Editing a minibinder against kanamycin kinase

A tyrosine on a helix of kanamycin kinase meets two helices of a 72-residue minibinder, offering both an aromatic ring to pack against and a hydroxyl for hydrogen bonding. This target comes from an unclassified Anaerococcus. All structures and binding effects here are computed, and only experiments could confirm them.

Target sequence: MDKEYNLKKYLSSHTKEENYKLGLKFGEYLRNIHQNKAKNNINSYDLFNTKSNYLFYRHGLSDDIGDNDYILVDYINQNKHLTKNIESKRIIGQVNFENILLDDDNNFLIINKENFLYGDPTFDFTNINKISKISEDFSKACYKSYFLDKKAPIKFFRLLAMYQAYIILEDIVNKRDGSDRYLTDDEFEYLLKTYDHFNNIIPRRIKESN

Starting binder: MRRWDRRLTAEERERIREILRQYPDIRNPEAKEALQRIAENPDATVRDFTEAMHLLEDSQDLPVLAALMQVV

The two are predicted to dock like this:
Amino acid sequence: MDKEYNLKKYLSSHTKEENYKLGLKFGEYLRNIHQNKAKNNINSYDLFNTKSNYLFYRHGLSDDIGDNDYILVDYINQNKHLTKNIESKRIIGQVNFENILLDDDNNFLIINKENFLYGDPTFDFTNINKISKISEDFSKACYKSYFLDKKAPIKFFRLLAMYQAYIILEDIVNKRDGSDRYLTDDEFEYLLKTYDHFNNIIPRRIKESN
Amino acid sequence: MRRWDRRLTAEERERIREILRQYPDIRNPEAKEALQRIAENPDATVRDFTEAMHLLEDSQDLPVLAALMQVV
């Protein structure tokens, strides 16, 4: 596959209709990934509870504590219990869209991912949140094909908001300790705005889709 | 002084050695080796420790990661 023929470049250079059609394919692709069960019966709550507590540990090592940090910490802690009944599946996790290649038939191949990630399938919709900055039509189509034209339940959007809060807090901590950042400054501000800076229990996106 | 730049105390290094004995089956050998070196190095910093912990998160060595979070 040609590394220059990737999802980021495609969405930046094609029409809304073309991006919508590709989004239908990606939503199906994502659903197929999520059909794969985790080995070793990893519990989604145990996984996310440990990962979030490690993030909080890293956050606590910083001298640069901002007032908005504890909004994110509290949001995660208030909602992590929702993971207790979720079977872990294979997930993509955090990904740079330049690493999602397209073949001649617009099938997807993810490069630079050597290890399986396991967790709640909902987590992968943080990628859809991020890519919606480039194409809302792609993102809408992903939801349509992933959920087979059914409405996603309220629990899905509550989990998604919590995972988005996790990614945003992780980016804050990464910036402070000099780690590589997953988000650009523009993506960070876009995602905060999308979730109303986490001042609401039910994000604006959920209200509009119903 | 940033908290990442301070050296681990002798007590903290001994706690790391105790945890390594308690969890002999760490899946990531790079993480295990890094923690062993840190435990024996009086110049090892909090940053060295957290970098090794990050390797454990990546390999999903979660029980030992959880134990190590109590050291510092």

That tyrosine is target Y54, surrounded at the outset by binder M53, H54 and E57 on helix 3 and L65 and M69 on helix 4. Each mutant is made from, and compared with, the working design, meaning the best one so far.

In the R2→Q mutant, the binder's predicted hold on the target is about the same. Arginine and glutamine in this N-terminal loop both only graze target D63, so the charge seems to add little. R2 stays.

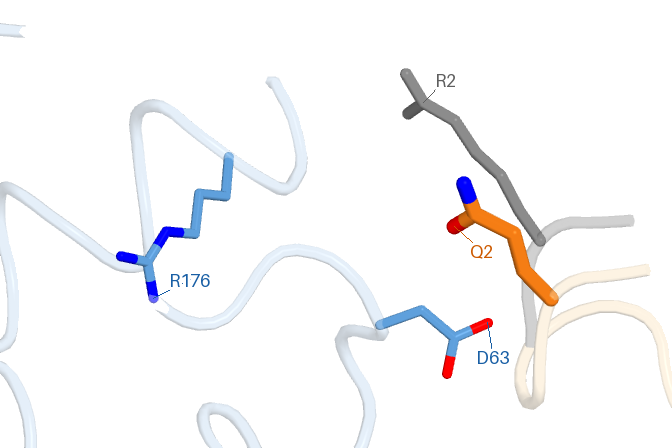
R2→Q near target D63 and R176, with the old side chain gray, the new one orange and target residues blue. These views use one predicted model apiece and draw its polar contacts as dashes; the text follows the consensus of the predictions, so the two can differ.

W4→Y, in the same loop, makes the binder bind much as before in the prediction. Tryptophan rests against target L61, S62, R176 and D177, while tyrosine keeps only L61 and D177. The smaller ring appears sufficient, but W4 is retained.

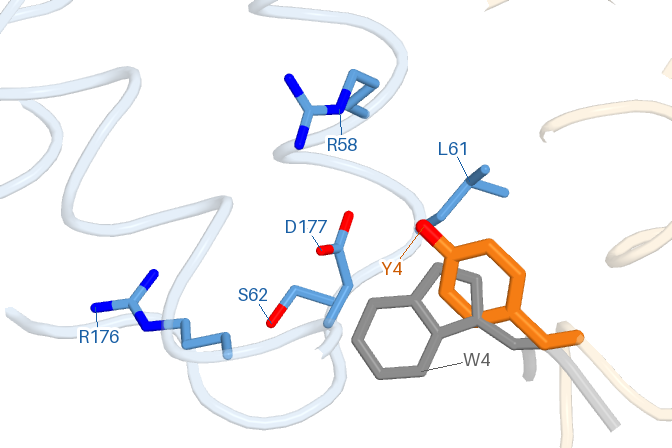
W4→Y with target R58, L61, S62, R176 and D177.

The binder is altered by M69→A, and its predicted grip loosens. This helix 4 methionine lies against target N53, Y54 and Y57. The mutant cannot be placed reliably, so lost packing is only a plausible explanation. The edit is dropped.

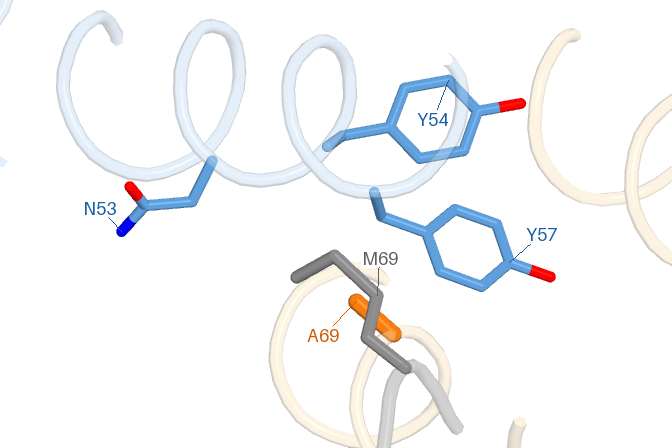
M69→A with target N53, Y54 and Y57.

With R2→K, the computed hold is essentially unchanged. Lysine preserves the positive charge and, like arginine, only skims target D63. The starting sequence remains the working design.

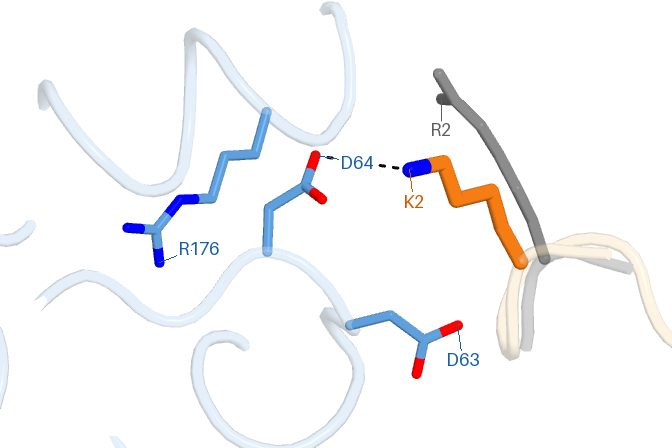
R2→K with target D63, D64 and R176.

H54→D is predicted to make the binder bind far better. The histidine on helix 3 hydrogen-bonds to target Y54 through its backbone, and aspartate keeps that bond while adding one from its side chain. A carboxylate is a good acceptor for a tyrosine hydroxyl, which may explain the gain. This mutant becomes the working design.

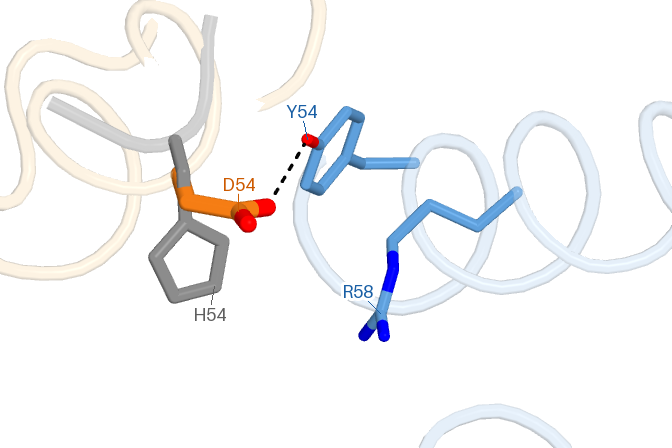
H54→D with target Y54 and R58.

The edit R27→L loosens the binder's modelled grip. The loop arginine brushes target N40, whereas leucine finds no lasting contact. So faint an interaction does not readily explain the loss. R27 stays.

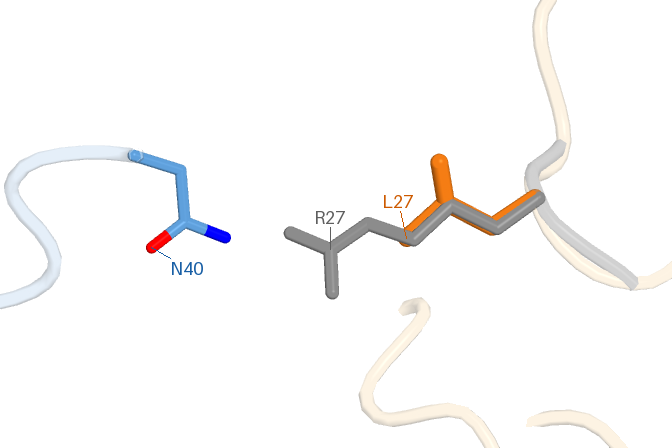
R27→L with target N40.

In the R47→A mutant, the expected hold is weaker. Arginine reaches from helix 3 to hydrogen-bond with the backbone of target D177. Alanine has no side-chain donor and makes no stable contact, which probably accounts for the decline. The edit is discarded.

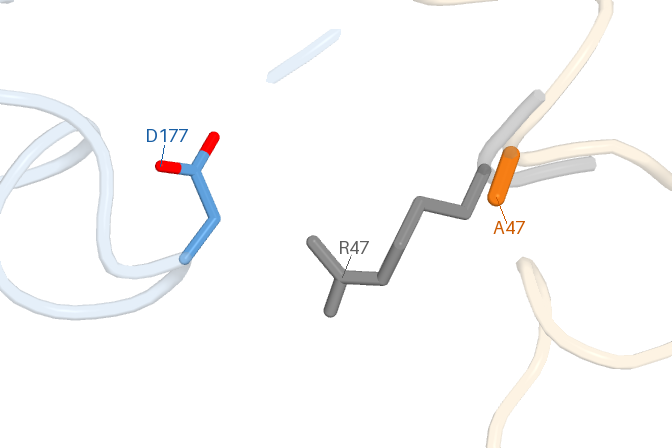
R47→A with target D177.

R47→L makes the binder bind worse in the calculation. Leucine also gives up the bond to target D177 without settling on the target. Together with alanine, it suggests that this position needs reach and a donor, which nonpolar bulk cannot replace. R47 is kept.

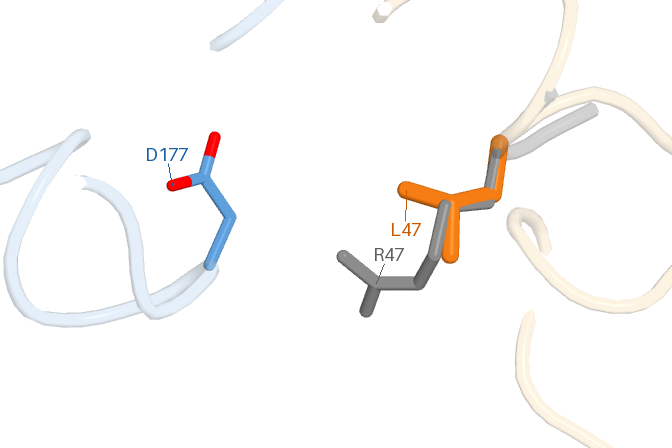
R47→L with target D177.

The binder is altered by D54→W, and its predicted grip becomes far looser. Tryptophan retains the backbone bond to target Y54 and leans on that residue, but the side-chain hydrogen bond disappears. Packing seems a poor substitute, and D54 stays.

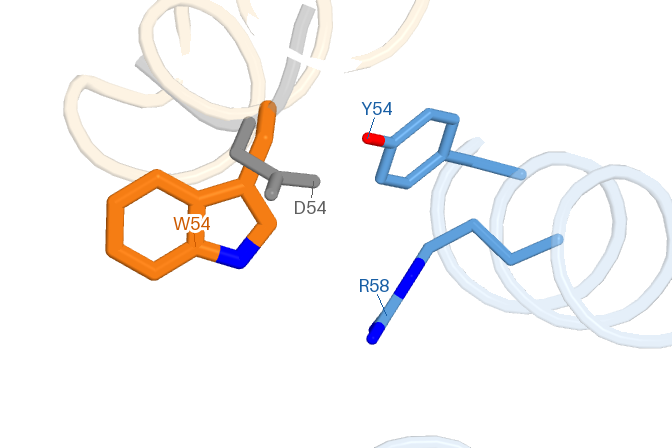
D54→W with target Y54 and R58.

With F49→P, the computed hold is far weaker. Phenylalanine on helix 3 lightly touches target Y57, and proline has no consistent contact. Binder V72 now meets Y57, but binder R3 loses its hydrogen bond to the backbone of target G60 and its packing on L61, while binder W4 leaves target S62. Proline lacks a backbone amide hydrogen and may distort the helix, shifting distant contacts. The edit is rejected.

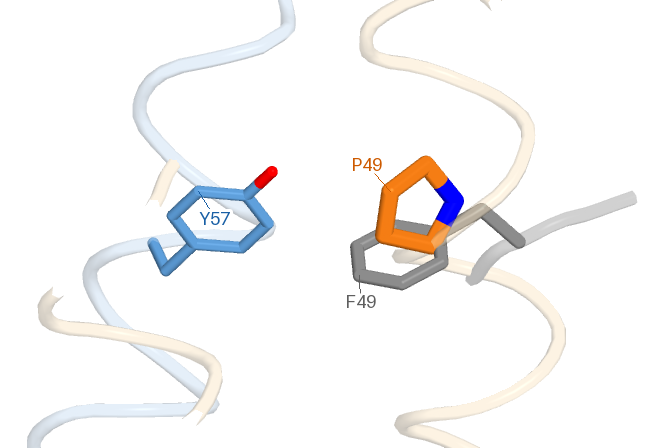
F49→P with target Y57.

A66→I makes little difference to predicted binding. Alanine on helix 4 has no regular partner on the target, while isoleucine reaches target T50. Binder M69 meanwhile loses target N53, so gain and loss may cancel. A66 remains.

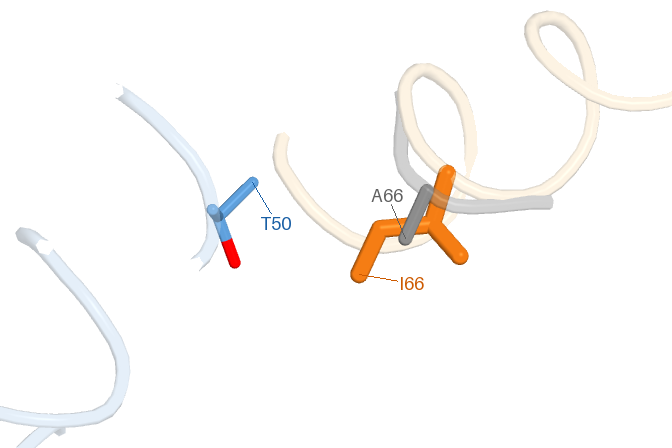
A66→I with target T50.

The edit L65→Q loosens the modelled grip. Both side chains sit against target Y54 from helix 4. Binder F49 takes over from M53 on target Y57, and binder D54 loses its backbone bond to target Y54. A polar amide may suit this packing site less well than leucine does. The edit is not kept.

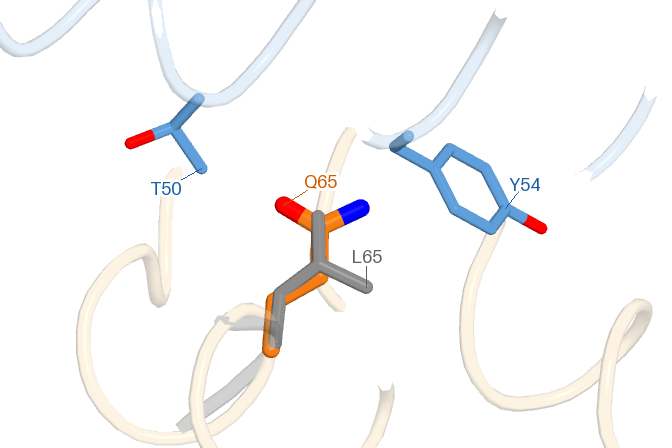
L65→Q with target T50 and Y54.

In the D54→L mutant, the predicted hold is far weaker. Leucine keeps the backbone bond to target Y54 and presses against Y54 and R58, but its side chain cannot hydrogen-bond. Histidine, tryptophan and leucine all trail aspartate widely, pointing to its hydrogen bond, and perhaps its charge near target R58. D54 is retained.

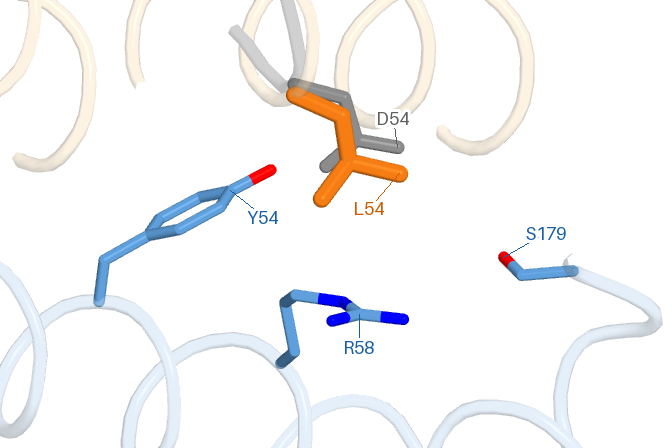
D54→L with target Y54, R58 and S179.

L65→M is computed to make the binder bind better. Methionine keeps leucine's contact with target Y54 and extends to target T50. Binder F49 gains packing on target Y57 as binder M53 and M69 lose it, and D54 gives up its backbone bond. Most of these shifts also accompany glutamine, so the longer nonpolar reach is the likelier source of the gain. The edit joins H54→D in the working design.

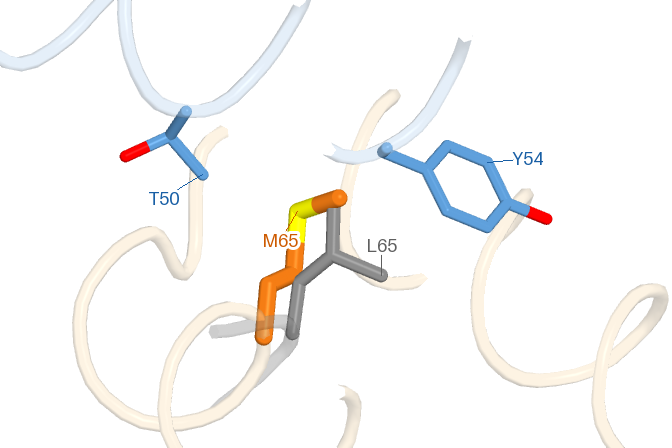
L65→M with target T50 and Y54.

The binder is altered by E57→D, and its expected grip stays about as it was. Either acid on helix 3 forms a salt bridge with target K51 and rests on target Y54. The shorter aspartate loses a hydrogen bond to target Y166 and lies near the like-charged target E170, apparently at little cost. E57 is kept.

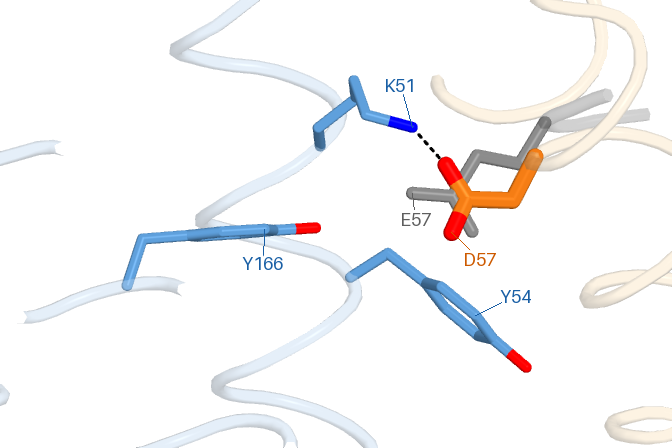
E57→D with target K51, Y54 and Y166.

With M1→S, the modelled hold is much the same. Either residue at the binder's N terminus only skirts target L61, S62 and D63, which suggests little to gain or lose. Binder E57 comes near the negative target E170 without evident penalty. M1 stays.

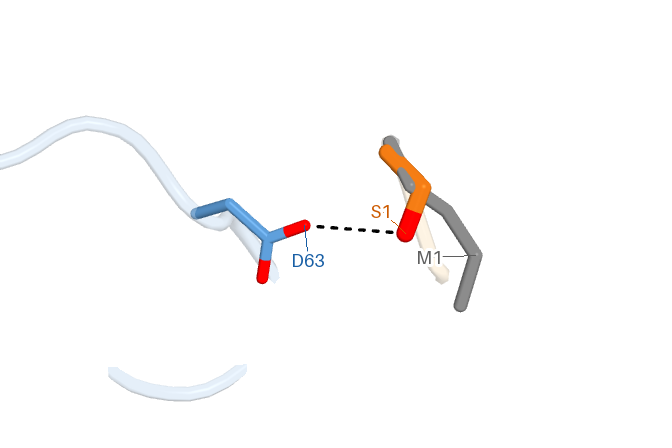
M1→S with target D63.

R27→N leaves predicted binding about level. Arginine's glancing contacts with target N40 and I42 vanish, and asparagine forms no stable replacement. The earlier loss with leucine may therefore reflect a hydrophobic group in this loop more than the missing arginine, although the working design has changed in between. The edit is not adopted.

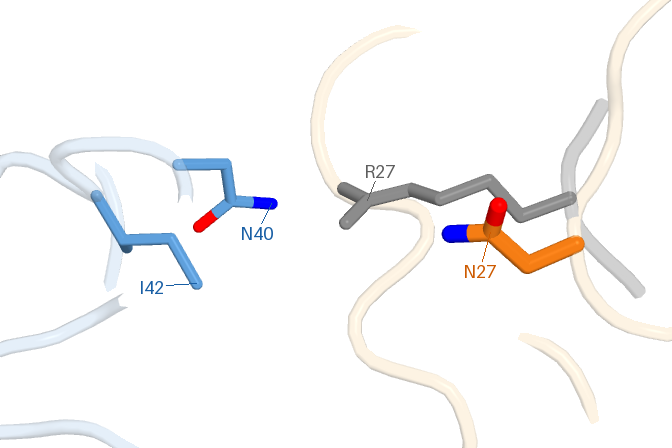
R27→N with target N40 and I42.

The best design overall carries H54→D/L65→M. It is predicted to bind far better than the starting binder, and its interface is modelled with confidence.

Final binder: MRRWDRRLTAEERERIREILRQYPDIRNPEAKEALQRIAENPDATVRDFTEAMDLLEDSQDLPVMAALMQVV

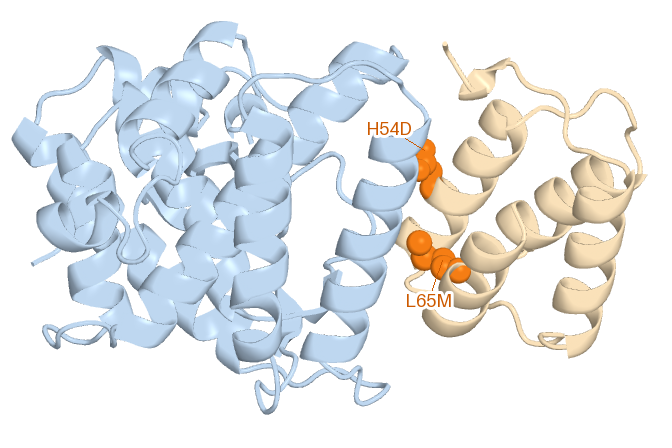
The final complex, with the target pale blue, the binder pale orange and the side chains from H54→D/L65→M as orange spheres.

For this target, the predictions favor a binder that both hydrogen-bonds to target Y54 and packs around it. That means aspartate at binder position 54 and methionine at 65 and 69, with binder M53 also against the tyrosine. Either acid at binder position 57 can pair with target K51, and arginine at 47 supplies the reach to the backbone of target D177. Binder position 4 accepts tryptophan or tyrosine against target L61. Binder F49 covers target Y57, and binder L62, untested here, covers target L47 and T50.

The predictions disfavor histidine or bulky hydrophobic residues at binder position 54 and proline at 49 most strongly. They also argue against alanine or leucine at 47, glutamine at 65, alanine at 69 and leucine at 27, while the edits tried at 1, 2 and 66 make little difference.